Client: What surface of the target does this minibinder cover? The target is a phosphohistidine phosphatase from Ornithinimicrobiaceae.

Target sequence: MPTLVLVRHAKAEVAPPGPGGDHARELSSRGRRDAAALGGLLTDGGWAPGLALVSTAARAVQTLEGLIGAREVETWPTRRIYDGGIDGVLEAVREVPEEVGVLWVVGHEPVMSSTAWELTDTGEQDDSRAALHGGLPTAAAAVLELSVPWSDAGPGVAMLRTVLHGR

Starting binder: MAAGWEVRVRLPDLSPEDRALAERVIERFQREPKSADELAEALTIAHELGVDLEARGRRRLSPRPAR

Modelled complex:
Amino acid sequence: MPTLVLVRHAKAEVAPPGPGGDHARELSSRGRRDAAALGGLLTDGGWAPGLALVSTAARAVQTLEGLIGAREVETWPTRRIYDGGIDGVLEAVREVPEEVGVLWVVGHEPVMSSTAWELTDTGEQDDSRAALHGGLPTAAAAVLELSVPWSDAGPGVAMLRTVLHGR
Amino acid sequence: MAAGWEVRVRLPDLSPEDRALAERVIERFQREPKSADELAEALTIAHELGVDLEARGRRRLSPRPAR
Repeated sequence: MPTLVLVRHAKAEVAPPGPGGDHARELSSRGRRDAAALGGLLTDGGWAPGLALVSTAARAVQTLEGLIGAREVETWPTRRIYDGGIDGVLEAVREVPEEVGVLWVVGHEPVMSSTAWELTDTGEQDDSRAALHGGLPTAAAAVLELSVPWSDAGPGVAMLRTVLHGR
Repeated sequence: MAAGWEVRVRLPDLSPEDRALAERVIERFQREPKSADELAEALTIAHELGVDLEARGRRRLSPRPAR
């Protein structure tokens, strides 16, 4: 089964607008530590990635740096995860080679939790998604198991396995 | 000569100064950024200029040296 890990970037500095504006905001020192801790939890859980998709925003790229540590990981930076909404995330996920077993996506709220909610929405009453209620904190990851290939990712095709917190 | 880092670029209409900067950023991006700092810098400059950069390839994203 494909495993999809949707990560909200770690804590960023509250910086005034400068060159690059919101896109250029960087992780805080706490955010860097939390990203590294989350990476450890994911790999200890058996969810080391075959591929990472990452928002072009500096804080997302830096979160991925912390998650992977010294590993060499195939990485696809794309603006679609920065400003493409749920549709942009799903479009990028559907392009993933089918041999990838574990996929990480590093992005932003509310899109990461909303994507997780849509993917797990079977239309039935289901308490298993309660951990998604209220969104994902920074440096949190929703771990989903898909019942379909990456190219068929869409509503109701996933089960929520757990939510991990790097803080 | 490096294989495996595939870059896609969409370039808007730019002033001559901004075009020169964009071409330098694209060149750096095509050379495979070696660290998260290099990747983030290239993507941020591209964002400021309205240049759409995407890439696919295997990367090791090293942390920024401690200050």

Consultant: It covers an exposed strand and the neighboring helices and loops. The binder's second strand runs alongside target Thr75 to Thr78, while its second helix lies across target His23, Ala58, Val61 and Pro77. All structures and effects here come from computational prediction, and none has been confirmed by experiment.

Client: The first trial changes the binder with E54T. What happens?

Consultant: Computed binding goes down. Glu54, on the binder's strand, hydrogen-bonds to target Thr78 and forms a salt bridge with target Arg80. Threonine is shorter and uncharged, so it probably cannot replace that pairing, and the variant has no reliable predicted placement.

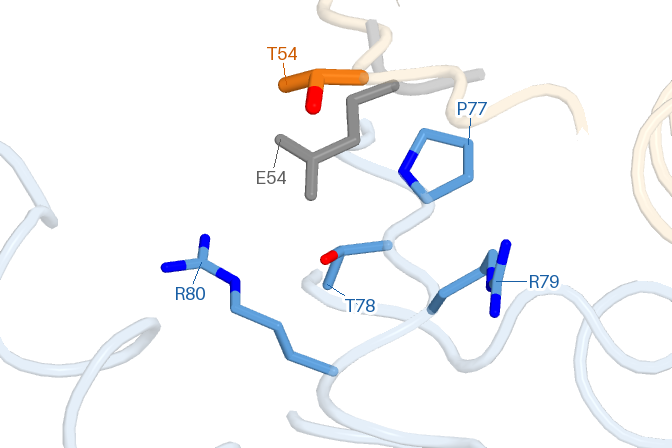
E54T beside target Thr78 and Arg80, with the old side chain gray, the new one orange and target residues blue. Here and below, any dashes link polar atoms that lie close in one sampled model; the text follows the consensus of the predictions, so the two can differ.

Client: And E54R?

Consultant: It is predicted to bind more weakly, again with an uncertain position on the target. A positive charge facing target Arg80 plausibly turns attraction into repulsion. The starting design remains the incumbent, the best so far.

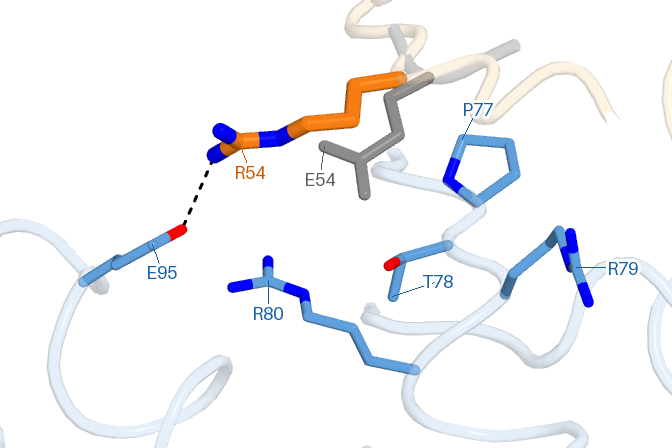
E54R with target Thr78, Arg80 and Glu95.

Client: What does R59Y do, farther along that strand?

Consultant: Computed binding goes up. Arg59 only skims target Glu72 to Thr75, whereas Tyr59 rests against target Thr75 and makes a backbone hydrogen bond with target Val73. The ring may help seat the strand so that the backbones pair. R59Y enters the incumbent.

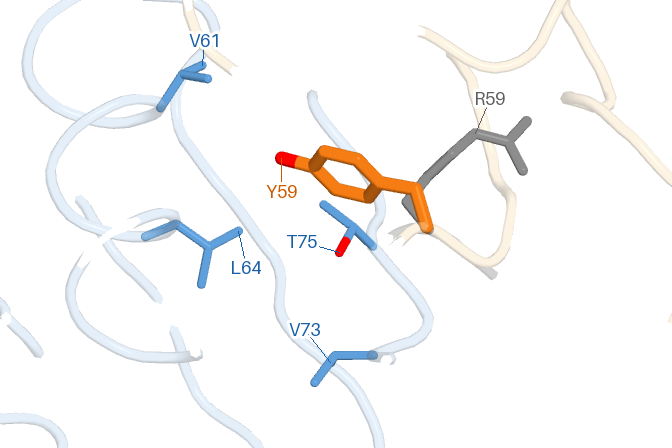
R59Y among target Leu64, Val73 and Thr75.

Client: How does E54W compare with that incumbent?

Consultant: It is predicted to bind more weakly. Tryptophan gives up the bonds to target Thr78 and Arg80 and merely brushes target Glu95. Bulk seems no substitute for the acid, so Glu54 stays.

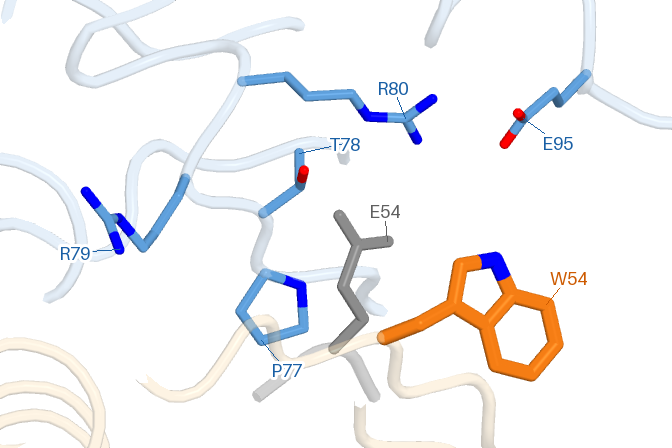
E54W near target Thr78, Arg80 and Glu95.

Client: What about A40M, in the binder's second helix?

Consultant: Computed binding falls. Methionine keeps alanine's contacts with target Ala58 and Val61 and reaches Gln62 too. The binder's strand gains contacts, but its Thr44 loses hold of target His23 and Ala24. The longer side chain may displace the helix, and Ala40 is retained.

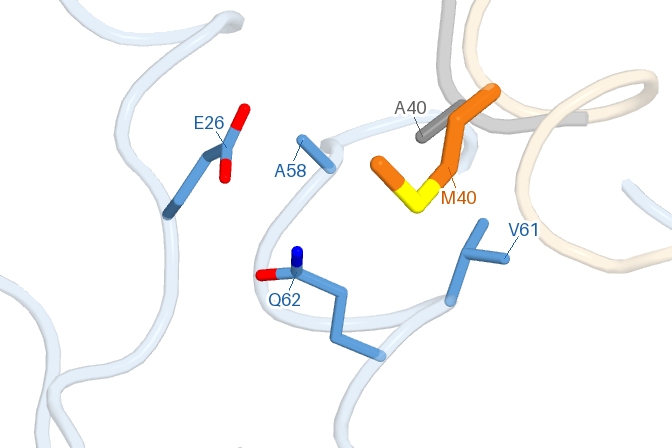
A40M with target Ala58, Val61 and Gln62.

Client: And A55G, on the strand?

Consultant: Computed binding is essentially unchanged. Either residue only grazes target Thr75 to Pro77, although binder Leu39 now meets that proline. The methyl group appears dispensable, but the incumbent keeps alanine.

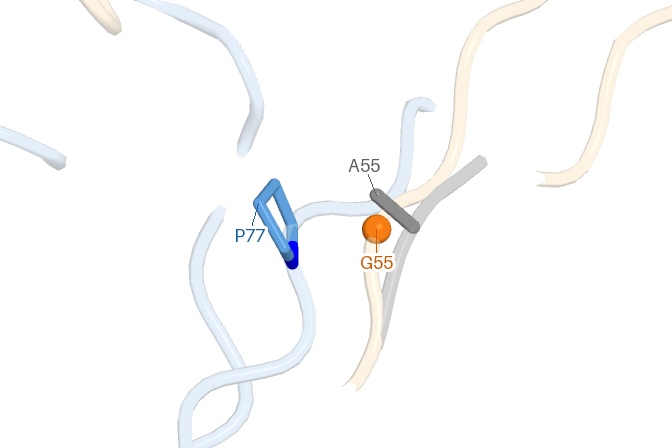
A55G beside target Pro77.

Client: What comes of T44I?

Consultant: The variant is predicted to bind more weakly. Thr44, on the binder's helix, hydrogen-bonds to target His23 and touches target Ala24. Isoleucine keeps only the latter contact, and binder Ala40, Leu43 and His47 lose target Val61, Pro77 and Tyr82, respectively. The small polar side chain probably helps position the helix, and it stays.

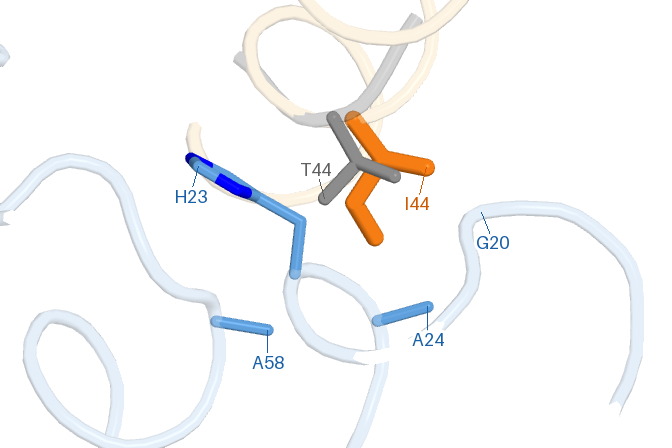
T44I next to target His23 and Ala24.

Client: And E48T, a turn farther on?

Consultant: Computed binding holds about level. Glu48 hydrogen-bonds to the backbone of target Gly20, which threonine scarcely reaches. That bond apparently contributes little, and the incumbent stands.

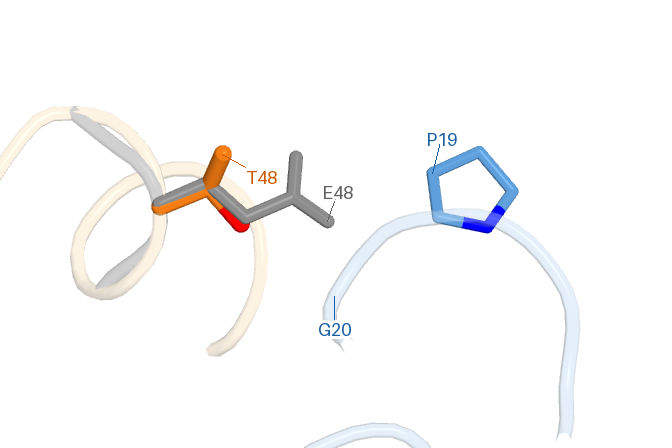
E48T near target Pro19 and Gly20.

Client: How does A55F fare?

Consultant: It is predicted to bind more weakly. Phenylalanine lies against target Pro77, which alanine only grazed, but binder Ala40 loses target Val61. The ring may crowd the junction of helix and strand, so it is dropped.

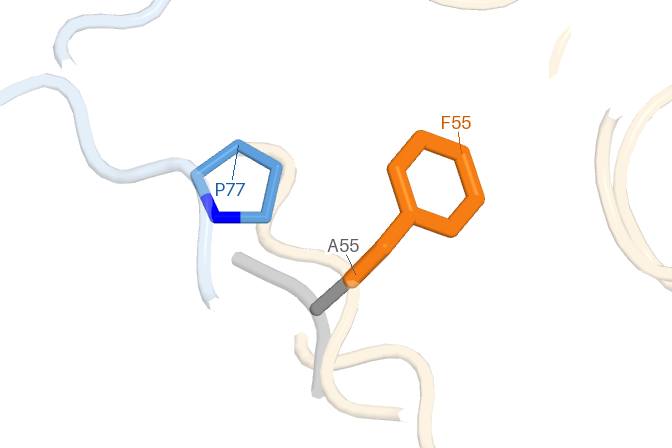
A55F alongside target Pro77.

Client: What does L61P do, in the loop after the binder's strand?

Consultant: Computed binding rises sharply, and L61P joins the incumbent. Leucine touches target Glu65 and Ile68, proline only Ile68. Elsewhere, binder Ala36 gains target Gln62 and a backbone hydrogen bond to target Glu65, and binder Arg58 forms a salt bridge with target Glu72, though the helix loses contacts at Ala40 and Thr44. Proline restricts the backbone, so it may hold the loop in a shape that suits this surface.

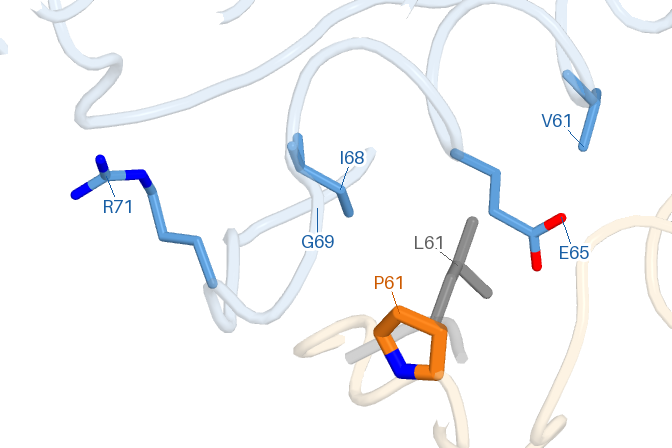
L61P with target Glu65 and Ile68.

Client: What about A36E, in the binder's helix?

Consultant: It is predicted to bind much more weakly. Ala36 nestles against target Val61, Gln62 and Glu65. Glutamate gains a salt bridge with target Arg32, but loses Val61 and the backbone bond to Glu65, and brings its charge close to that same acid. Repulsion and crowding likely outweigh the new bridge. Alanine stays.

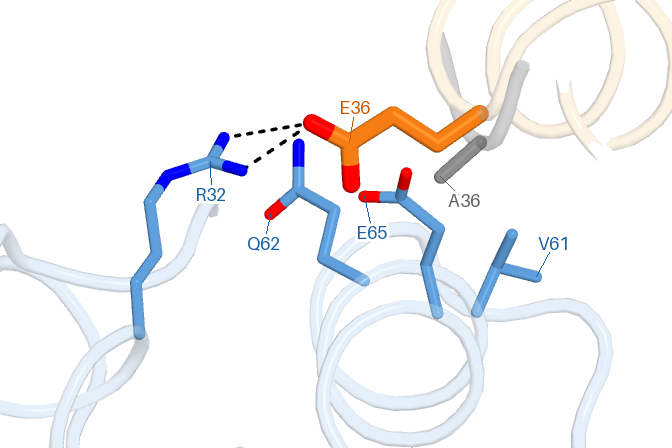
A36E among target Arg32, Val61, Gln62 and Glu65.

Client: And Y59F?

Consultant: Computed binding hardly moves. In the incumbent, Tyr59 hydrogen-bonds to target Glu65. Phenylalanine loses that bond but still touches Glu65, and keeps both the contact with target Ile68 and the backbone pairing with target Val73. The ring seems to matter more than its hydroxyl. Tyrosine remains.

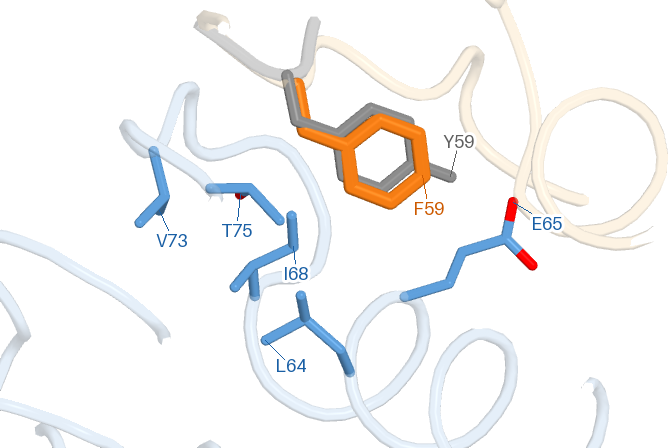
Y59F with target Glu65, Ile68 and Val73.

Client: What happens with P61M?

Consultant: Computed binding drops steeply. Methionine adds target Leu64 and Glu65 to proline's contact with Ile68, yet binder Ala36 loses its backbone bond to Glu65, and binder Arg58 no longer rests on target Glu72. As with leucine, a flexible side chain touches more and does worse, suggesting that loop shape is what counts. Pro61 is kept.

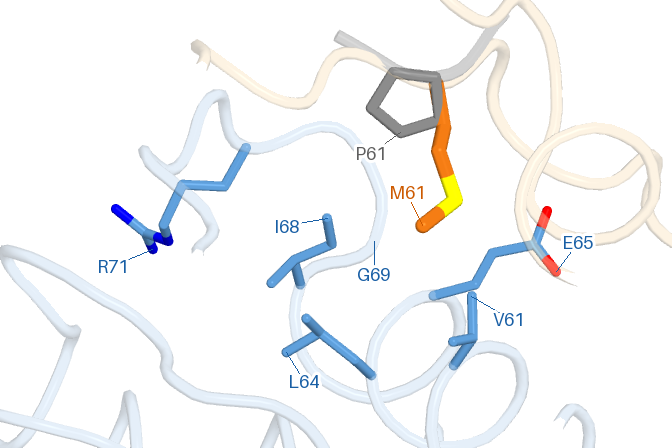
P61M near target Leu64, Glu65 and Ile68.

Client: How about A40M+R56I?

Consultant: The pair is predicted to bind far more weakly, with no dependable placement from which to read new contacts. In the incumbent, Ala40 touches target Ala58, while Arg56 lies against target Trp76 and forms a salt bridge with target Glu95, despite the nearby target Arg80. Isoleucine cannot make that bridge, but A40M was already unfavorable alone on an earlier design, so the blame cannot be divided. Neither is adopted.

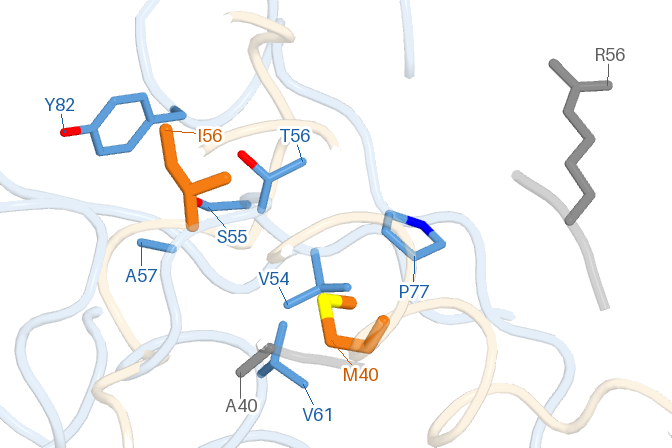
A40M+R56I laid onto the earlier design's pose, with target Thr56, Val61, Pro77 and Tyr82.

Client: And F29M+A55G?

Consultant: This pair is predicted to bind more tightly, and both changes enter the incumbent. Phe29, in the binder's first helix, has no consistent target contact, while methionine just reaches target Pro77. Gly55 makes a backbone hydrogen bond with that proline, which alanine only skimmed. Binder Leu39 also gains Pro77, although binder Tyr59 loses its bond to target Glu65. The binder may settle closer around the proline, but A55G alone was neutral on an earlier design and F29M is untested alone, so neither earns sole credit.

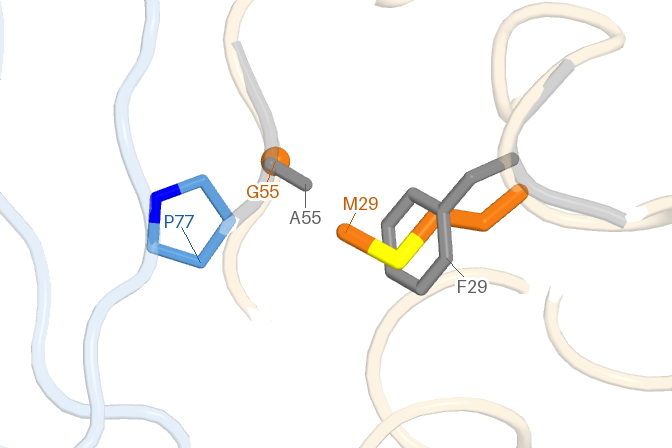
F29M+A55G around target Pro77.

Client: What does E48A do?

Consultant: Computed binding stays about the same. Alanine gives up the hydrogen bond to target Gly20 and makes no lasting contact. Like threonine, it suggests this position is tolerant. The incumbent keeps Glu48.

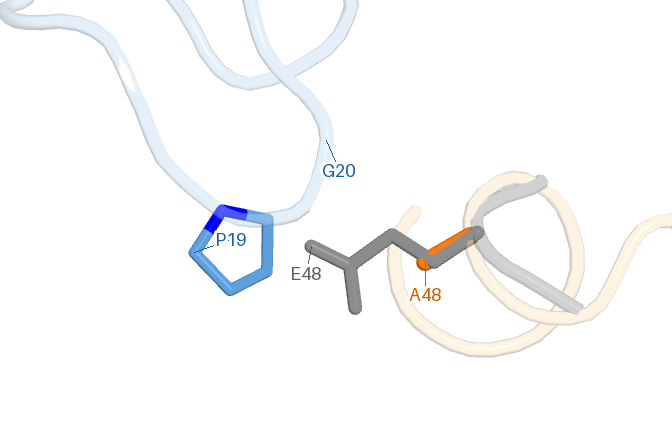
E48A by target Pro19 and Gly20.

Client: And A3P, near the binder's N-terminus?

Consultant: There is no appreciable shift in computed binding, and the incumbent stands. Neither residue in this loop engages the target consistently. Binder Tyr59 loses target Leu64, and binder Arg60 its salt bridge with target Glu72, but the contacts do not explain these distant effects.

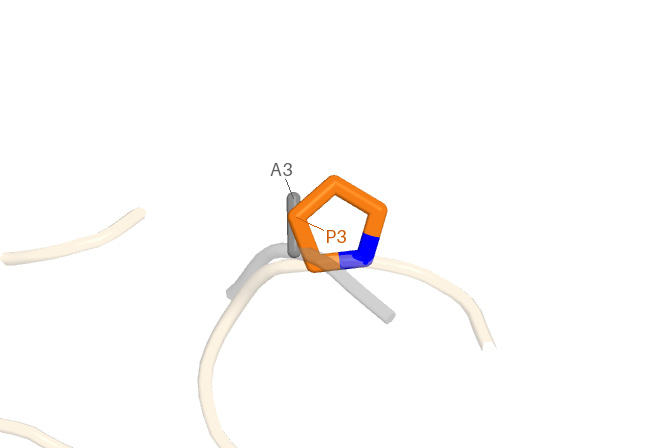
A3P, with no target residue close enough to be drawn.

Client: Which design is best overall?

Consultant: The one carrying F29M+A55G+R59Y+L61P. It is predicted to bind much more tightly than the start, and its modelled interface is confident.

Final binder: MAAGWEVRVRLPDLSPEDRALAERVIERMQREPKSADELAEALTIAHELGVDLEGRGRYRPSPRPAR

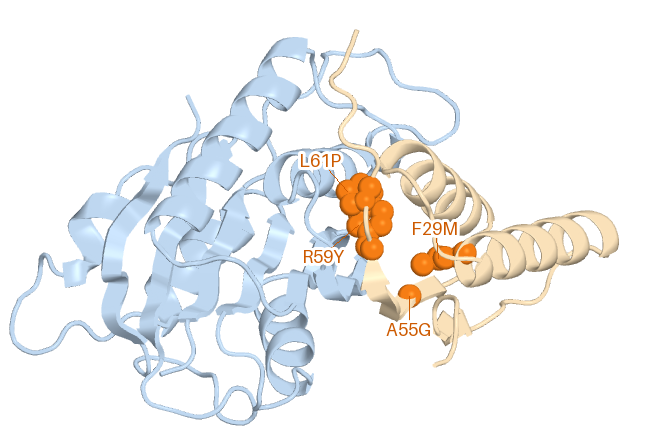
The final complex, with the target pale blue, the binder pale orange and side chains that differ from the start as orange spheres.

Client: So what does this target want from a binder?

Consultant: The predictions favor a strand that pairs with the target's backbone from Val73 to Pro77. On that binder strand, they favor glutamate at 54 for target Thr78 and Arg80, a small residue at 55, and an aromatic ring at 59 near target Leu64, Ile68 and Thr75, followed by proline at 61. Binder arginines at 56, 58 and 60 meet target Glu95 and Glu72, though their individual worth is untested.

On the binder's helix, they favor alanine at 36 and 40 against the target's Ala58 to Glu65 stretch, and threonine at 44 for target His23. Binder Leu39, Leu43 and His47 cover target Val61, Pro77 and Tyr82, and Met29 is supported only together with Gly55. Positions 3 and 48 tolerate the changes tried.

They disfavor losing the acid at binder position 54, adding one at 36, bulk at 40 or 55, isoleucine at 44, and a flexible side chain at 61, even when the replacement touches more of the target.